# Shaping a minibinder against a LOV domain-containing protein

The target is a putative LOV domain-containing protein from Streptophyta, and the sequence shown may be just one domain of it. The binding site combines loops and helical segments, with a proline-containing stretch lying near several charged side chains.

Target sequence: MVSLTRIQQSFVLVNPHIPDMPITYASDGFCRLSGYEKAEVEGRNCRFLQGPDTDPAELQKMRLAIEERRPCTVCLLNYRKDGQAFWNSLHIAPVWDSKGQVAYFVGVQLDVTLRGPAACGAAERVKQLGAVGAVRVAVRGLEGDGLRRHPSGSMSHHPSQPPSTGASPAWSPRSV

Starting minibinder, 66 residues: MILELLRIRYGGYAQPDPDSDYVYVDMEADVNPEYVRKFVSKWGGIPKEDIEMYVKDNRLYVRERR

Computed backbone of the complex, before any changes:
Amino acid sequence: MVSLTRIQQSFVLVNPHIPDMPITYASDGFCRLSGYEKAEVEGRNCRFLQGPDTDPAELQKMRLAIEERRPCTVCLLNYRKDGQAFWNSLHIAPVWDSKGQVAYFVGVQLDVTLRGPAACGAAERVKQLGAVGAVRVAVRGLEGDGLRRHPSGSMSHHPSQPPSTGASPAWSPRSV
Amino acid sequence: MILELLRIRYGGYAQPDPDSDYVYVDMEADVNPEYVRKFVSKWGGIPKEDIEMYVKDNRLYVRERR
């Protein structure tokens, strides 16, 4: 049985059905990459990784892909908890339930700082796609109510607000 | 402009103020005011000294100085 905790790559799952698309699961790899603990990030939108030099055009590409429920790869300048910047080759893909509806989006991070942002389209995509596949298998293994053991929104510190309470699929940009 | 940039990052938490030429972002969206100034300056092409900001009622208000 494949488990989310056994997947070695840096990834998060976000719930698009909860306002502001909070992280519902952060992998150990994500916590090591970002410098945050799981309890600090679950329940929050990924925007906390963004900073002043994060390119809004890349954020917009990601927003549109989420609206269209299609995978995409973006190259984001992100910031660890200690403020140190790193280049994140972020691959985002839908995770479907048995009814063919999007249950989550998975975001798989790859730190490309040592090679530079030009590496964001590089051959490492194979590793990212493998992580997406592993996550999809793990989520499907929990199905029946396969999403039922992910207490999203009920356990998290979810920011209350916003001006829009409707489930607008792309009003909130996300990084990582 | 400023609203468009902030909406890309903060979504619906960024809104025009109907009573002024400011836009605002709800601070509950994990807003760092110093990062907002730098972000708006870099991507909006506005000198940092021409960006006016203040916090009121848990909202960050932002405009270009005129």

At the start, the binder's first helix lies against target R47, Q50, G51, P56 and L59, and its second helix covers target G51 through P56. Binder loops reach target D20 and R44.

All structures and outcomes here are computed, and none is measured in an experiment. Each step makes one or more swaps in the binder and is compared with the reference, the best design up to that point.

## The binder's loops and second helix

Step 1. What does K48L do to the starting design?

Prediction: It is expected to help, and the variant becomes the reference. Neither lysine nor leucine at this loop position keeps a contact with the target, so the interface does not explain the gain.

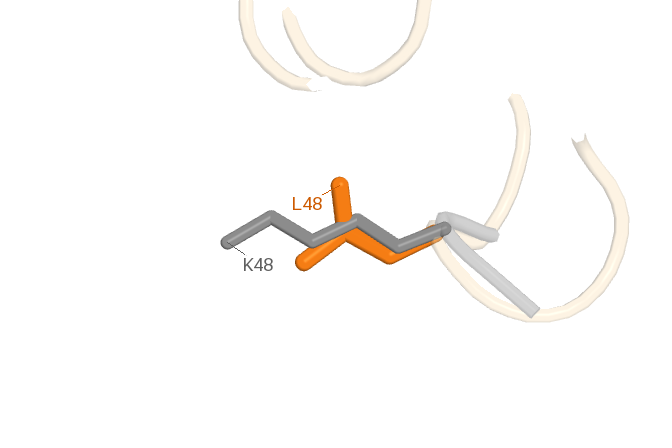
K48L is shown with the old side chain gray and the new one orange; target residues, blue in close-ups, are too distant to appear here. In every panel, a dashed line is a polar contact in that particular model; a bond that most other predictions lack is treated as absent in the text.

Step 2. How does E28D+F39L compare with the reference?

Prediction: It scores far below and is dropped. Binder F39, in the second helix, rests against target P52 and P56, while loop residue E28 has no lasting contact. The variant cannot be placed reliably on the target. Aromatic rings pair well with prolines, making the lost phenylalanine the likelier cause, though the swaps are not tested separately.

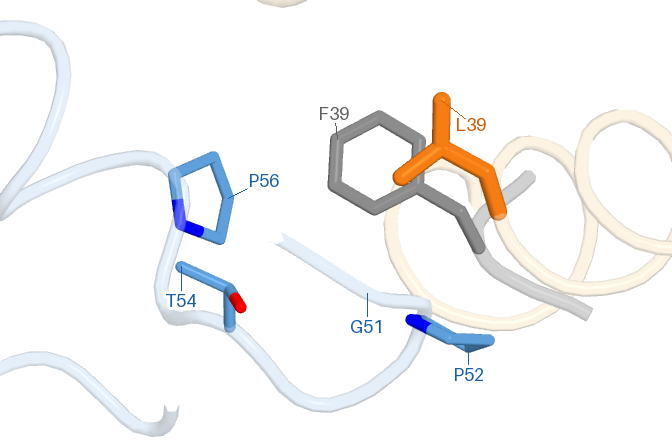
F39L is shown beside target G51, P52, T54 and P56.

Step 3. What follows from Y10Q+W43Y?

Prediction: The pair is strongly disfavored by the calculation, so the reference stays. Binder Y10, in the first helix, leans on target R47. Binder W43, in the second, spans target D53 through P56 and hydrogen bonds to the backbone of P52 and T54. No dependable complex emerges for the variant. Tyrosine may be unable to match tryptophan's breadth and bonding geometry, but losing the ring at position 10 could also matter.

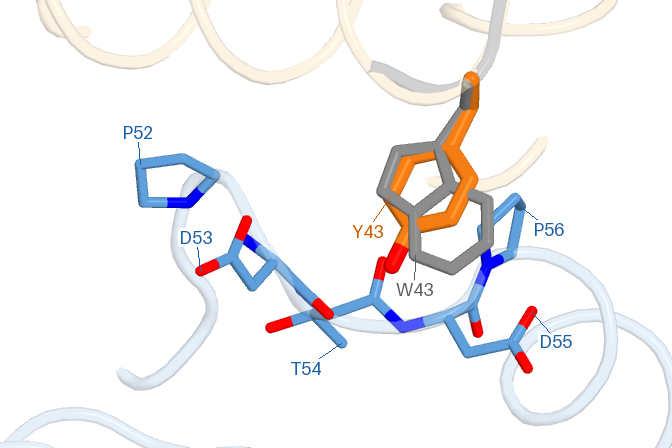
W43Y is overlaid on the reference pose, with target P52 through P56.

## The first helix and its neighbors

Step 4. Where does R9W+E28P+V55T stand?

Prediction: This is a better predicted binder, and all three swaps enter the reference. In the first helix, binder R9 hydrogen bonds to the backbone of target Q50 and G51. W9 gives up those bonds but still touches both residues, and it keeps the bond from its own backbone to target R47. With the pose shifted, it also packs against R47 and bonds to that residue's backbone.

An indole ring suits an arginine neighbor and plausibly contributes. Binder positions 28 and 55, the latter in the third strand, make no steady contact before or after, yet indirect effects cannot be excluded.

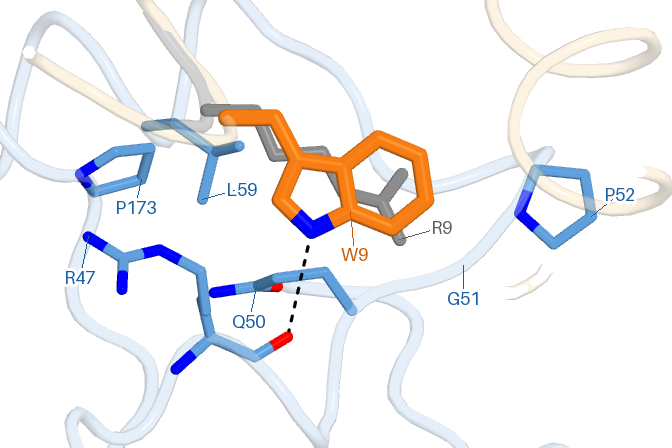
R9W appears among target residues including R47, Q50, G51 and P52.

Step 5. What is the effect of Y13R+F39N?

Prediction: Predicted affinity decreases sharply, and neither swap is kept. In the reference, binder loop residue Y13 touches target D20, and binder F39 meets target P52 and P56. Arginine might seem a natural partner for D20, but the variant's placement is too uncertain to show any pairing. Small, polar asparagine is probably a poor cover for the prolines.

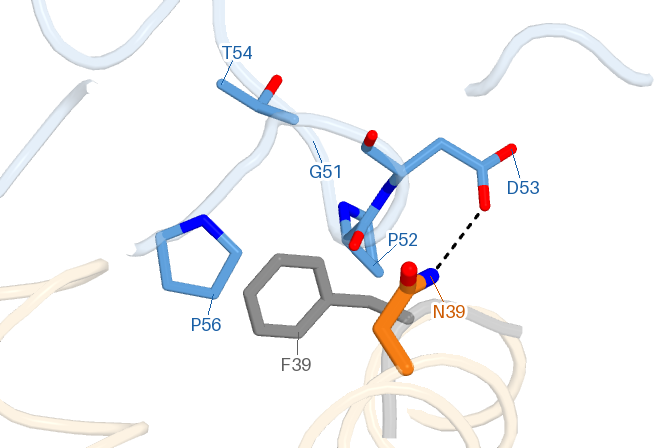
F39N is shown with target G51, P52, D53, T54 and P56.

Step 6. How does the calculation treat I8Y+Y10L?

Prediction: The pair is expected to hurt greatly and is set aside. Binder I8 fits against target P56, L59 and Q60, and binder Y10 against target R47. With both first-helix residues changed, no trustworthy pose remains. Crowding at position 8 or the loss of a ring beside R47 could be responsible.

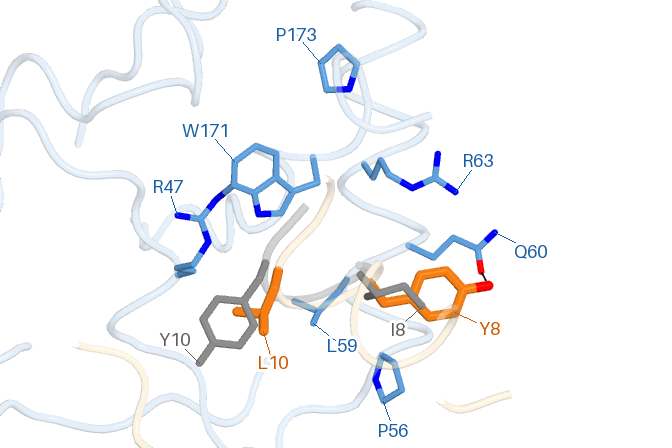
I8Y+Y10L appears with target residues including R47, P56, L59 and Q60.

Step 7. What happens with Y13H+P28E?

Prediction: Predicted affinity increases, giving a new reference. Binder H13 keeps the packing that tyrosine has with target D20 and adds a hydrogen bond to it. Histidine's compact ring may position a donor well for that carboxylate. Binder position 28 returns to its original glutamate, still without a stable contact, and its share of the gain is unknown.

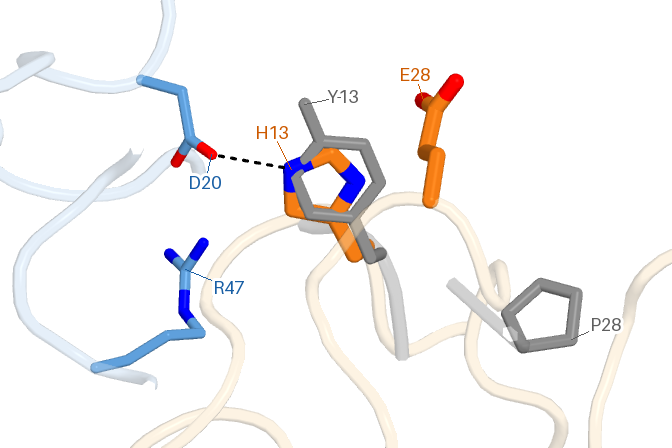
Y13H+P28E is shown with target D20 and R47.

## Around the target's prolines and salt bridges

Step 8. How does R7W+D30S+Y35F fare?

Prediction: It scores far below the reference and is discarded. Binder loop residue D30 has a salt bridge to target R44 and touches target F48, whereas serine offers only a hydrogen bond to R44. In the second helix, F35 lies on target G51 and P52 as Y35 does, but lacks the hydroxyl.

In the first helix, W7 packs against target R63, where R7 has no steady partner. New hydrogen bonds also run from the binder backbone at positions 7 and 8 to R63, and at position 10 to target R47. Added contacts thus need not mean a better design. The lost salt bridge may account for part of the fall.

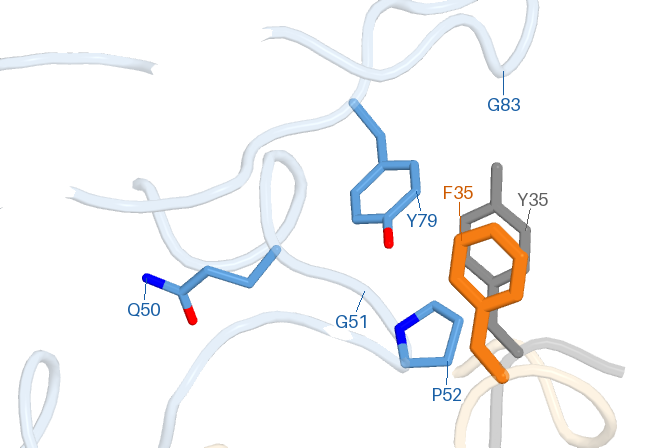
Y35F sits near target Q50, G51, P52, Y79 and G83.

Step 9. What does F39M do alone?

Prediction: It gives a much poorer predicted binder, so F39 stays. Methionine only grazes target P52 and leaves P56. The binder shifts, and its W9 loses both its packing against target R47 and its bond to that residue's backbone. This single swap suggests that the rigid phenyl ring helps seat the whole binder, including the other helix.

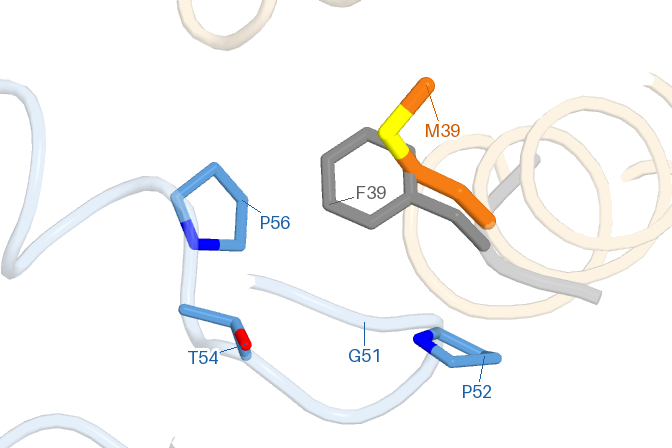
F39M is drawn against target G51, P52, T54 and P56.

Step 10. What comes of I8V+A29Q+K38I?

Prediction: The combination is disfavored by the calculation and is not carried forward. Binder V8 still meets target P56 and L59, and I38, in the second helix, still meets target P52. In the binder loop, Q29 hydrogen bonds to target R47, which alanine only brushes. With contacts retained or added, there is no clear explanation for the decline.

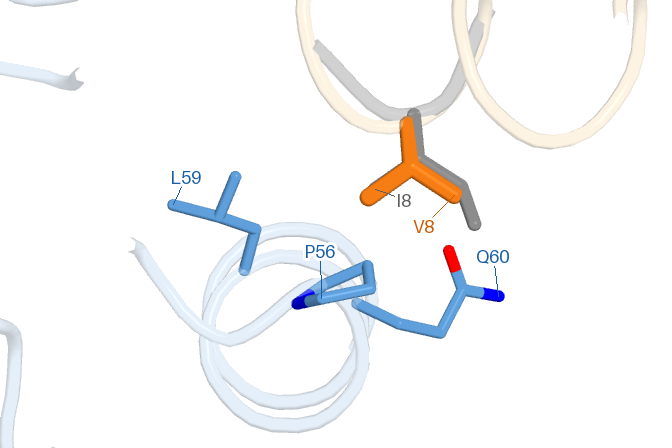
I8V is shown facing target P56, L59 and Q60.

Step 11. How does K42Y affect the design?

Prediction: Predicted affinity decreases, and lysine is retained. From the second helix, binder K42 lies against target D53 and forms a salt bridge with it. Tyrosine holds no contact there, suggesting that this spot calls for a flexible, positively charged side chain.

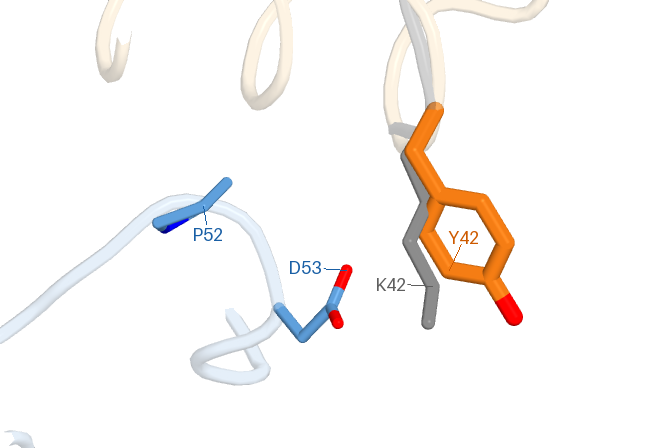
K42Y appears beside target P52 and D53.

Step 12. Where does D30L land?

Prediction: It scores below the reference, which is unchanged. Leucine touches target R44 and F48 but cannot make aspartate's salt bridge to R44. Hydrophobic packing apparently does not repay the loss of that charge pair.

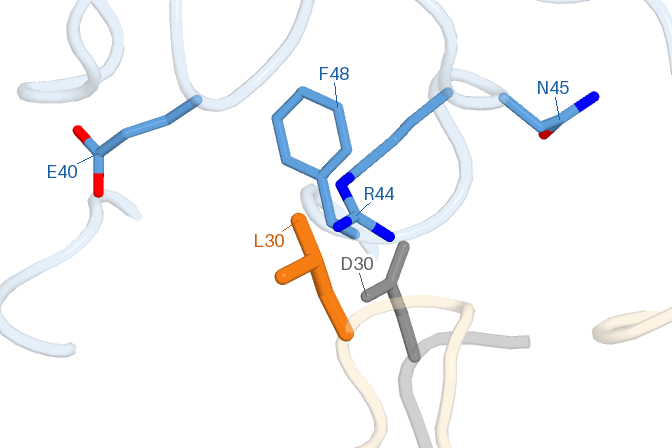
D30L is shown with target E40, R44, N45 and F48.

## Helix flanks and adjoining loops

Step 13. What does I8K change?

Prediction: The variant scores about level with the reference, so I8 stays. Lysine keeps the contact with target P56 and trades L59 for Q60, while binder A29 settles against target R47. The hydrocarbon part of lysine may stand in for isoleucine.

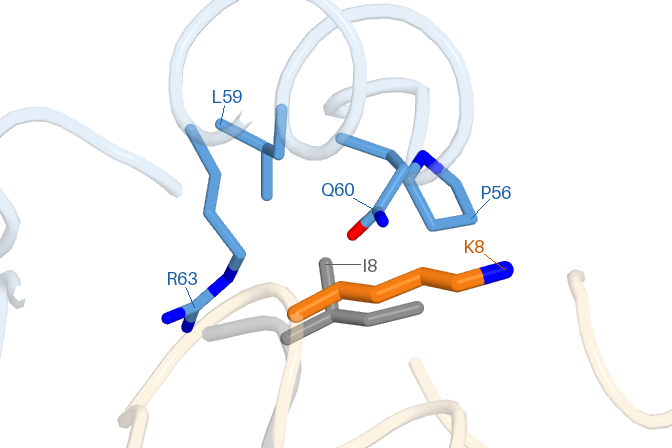
I8K is drawn with target P56, L59, Q60 and R63.

Step 14. What is the result of K38E?

Prediction: Predicted affinity is essentially unchanged, and the swap is not adopted. Glutamate touches target P52 as lysine does, and binder A29 again gains contact with target R47. Unlike binder K42, K38 has no salt bridge to the target, which may be why reversing its charge is tolerated.

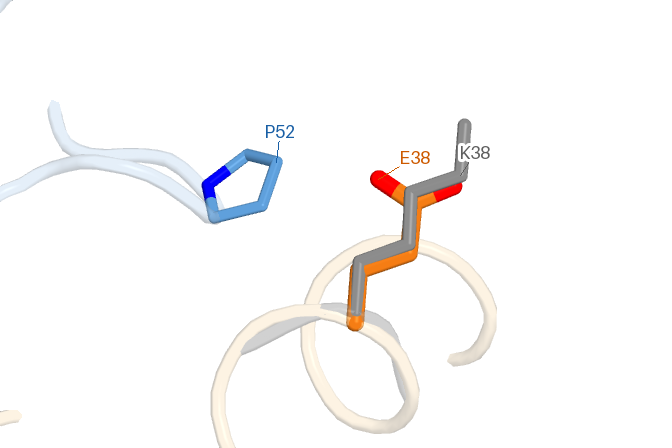
K38E is shown next to target P52.

Step 15. How does G11Y+K38I+F39Y compare?

Prediction: It is a poorer predicted binder, and the reference holds. Binder loop residue G11 skims target R47, whereas Y11 reaches target R63. Binder I38 keeps target P52, Y39 keeps both prolines, and A29 gains packing with target R47. These contacts do not reveal the cause. The added hydroxyl at position 39, lost glycine flexibility or a branched residue at position 38 could each carry a cost.

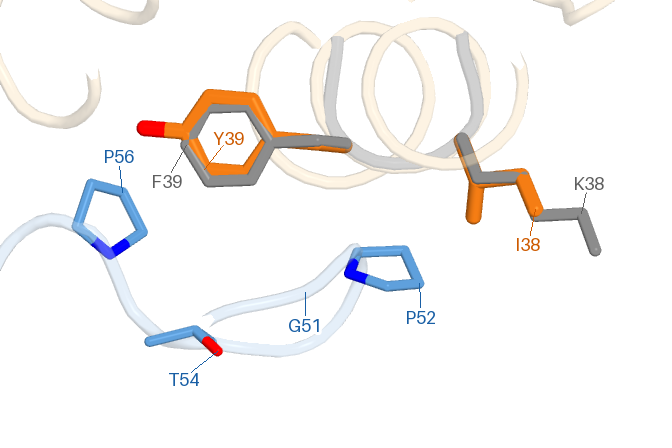
K38I+F39Y appears with target G51, P52, T54 and P56.

Step 16. What does G12Y do?

Prediction: It is expected to make little difference, so glycine remains. Binder G12 has no regular partner, while tyrosine reaches from the loop to target D20 and P169. The added packing may be too weak to count, or may be offset by strain in the loop.

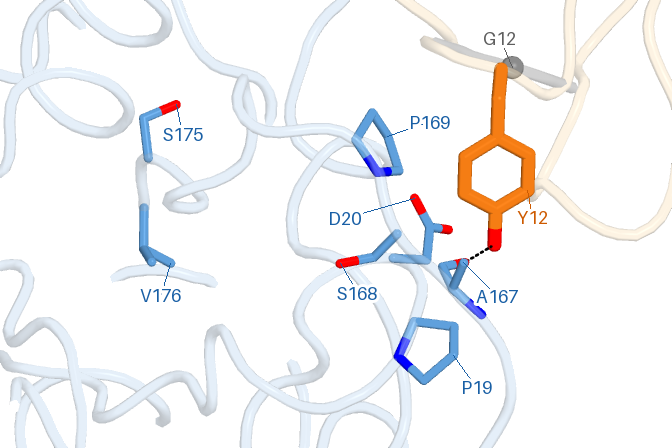
G12Y is shown among target residues including P19, D20 and P169.

Step 17. How does L5Q+Y10Q+D30F score?

Prediction: It falls far below the reference and is left behind. Binder L5 and Y10 rest on target P56 and R47 respectively, but the glutamines scarcely reach them. Binder F30 lies against target Y36, R44 and F48 without the former salt bridge. The pose moves, and binder W9 stops packing against R47. A loosened first helix and the missing charge pair probably both contribute.

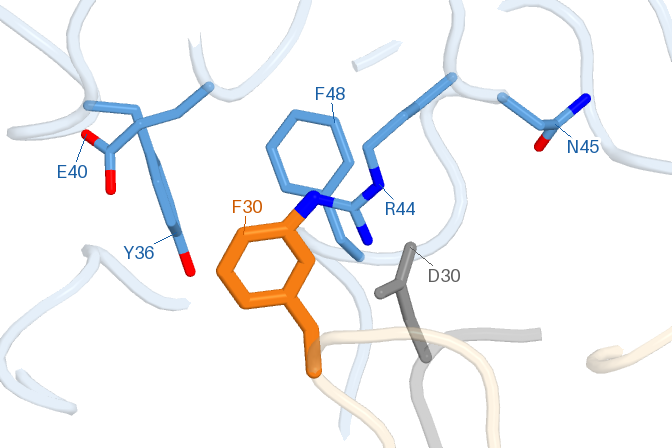
D30F is drawn with target Y36, E40, R44, N45 and F48.

Step 18. What follows from I8R+H13Q+Y35E?

Prediction: The set is strongly disfavored by the calculation and is not kept. In the reference, binder I8 meets target P56 and L59, H13 bonds to target D20, and Y35 covers target G51 and P52. The variant has no reliable placement, so blame cannot be assigned. Since lysine is tolerated at position 8, positive charge there is unlikely to be the whole explanation.

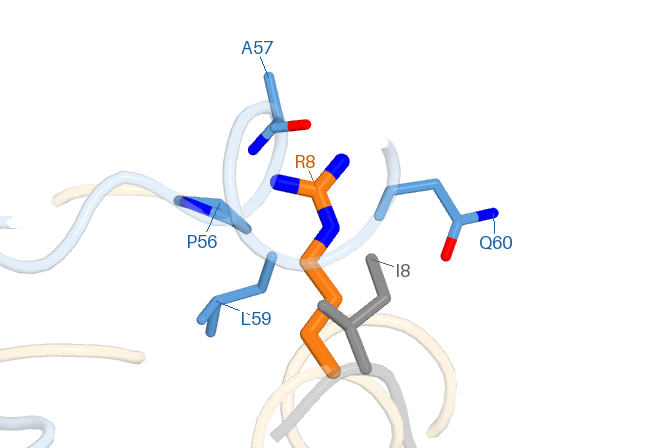
I8R is overlaid on the reference pose, with target P56, A57, L59 and Q60.

## The whole interface

The best design is the reference from step 7, which carries R9W+Y13H+K48L+V55T relative to the start. It is a far better predicted binder than the starting design, and its interface is modelled with confidence.

Final sequence: MILELLRIWYGGHAQPDPDSDYVYVDMEADVNPEYVRKFVSKWGGIPLEDIEMYTKDNRLYVRERR

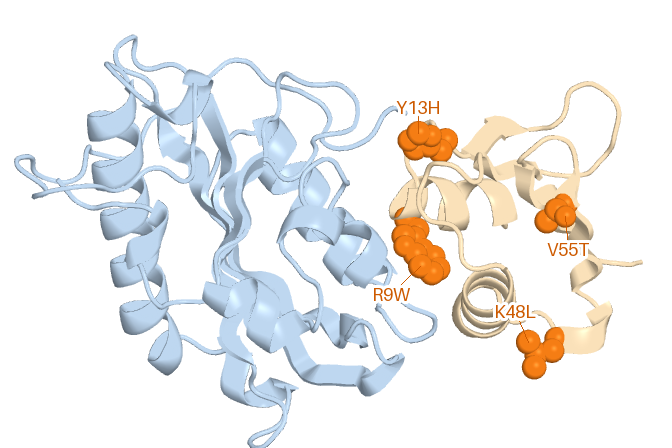
The final complex shows the target in pale blue and the binder in pale orange, with side chains that differ from the start as orange spheres.

The predictions favor aromatic cover over target G51 through P56, supplied by binder Y35, F39 and W43, with L5 and I8 alongside. The evidence is strongest for phenylalanine at position 39: every variant replacing it scores lower, including methionine alone. Binder L5, Y35 and W43 are changed only in combinations, so their individual importance is less certain.

Around that patch, the favored design places binder W9 and Y10 against target R47, and a hydrogen-bonding H13 at target D20, though these too are judged only in combinations. Single swaps support an acidic residue at binder position 30 for target R44 and a basic one at position 42 for target D53. Leucine at binder position 48 is also favored, for no reason visible at the interface.

Binder position 8 tolerates lysine, 38 glutamate and 12 tyrosine, all without predicted gain. The predictions argue against removing the ring that meets both prolines, trading either salt bridge for bulk, or adding new contacts at the expense of well-matched ones.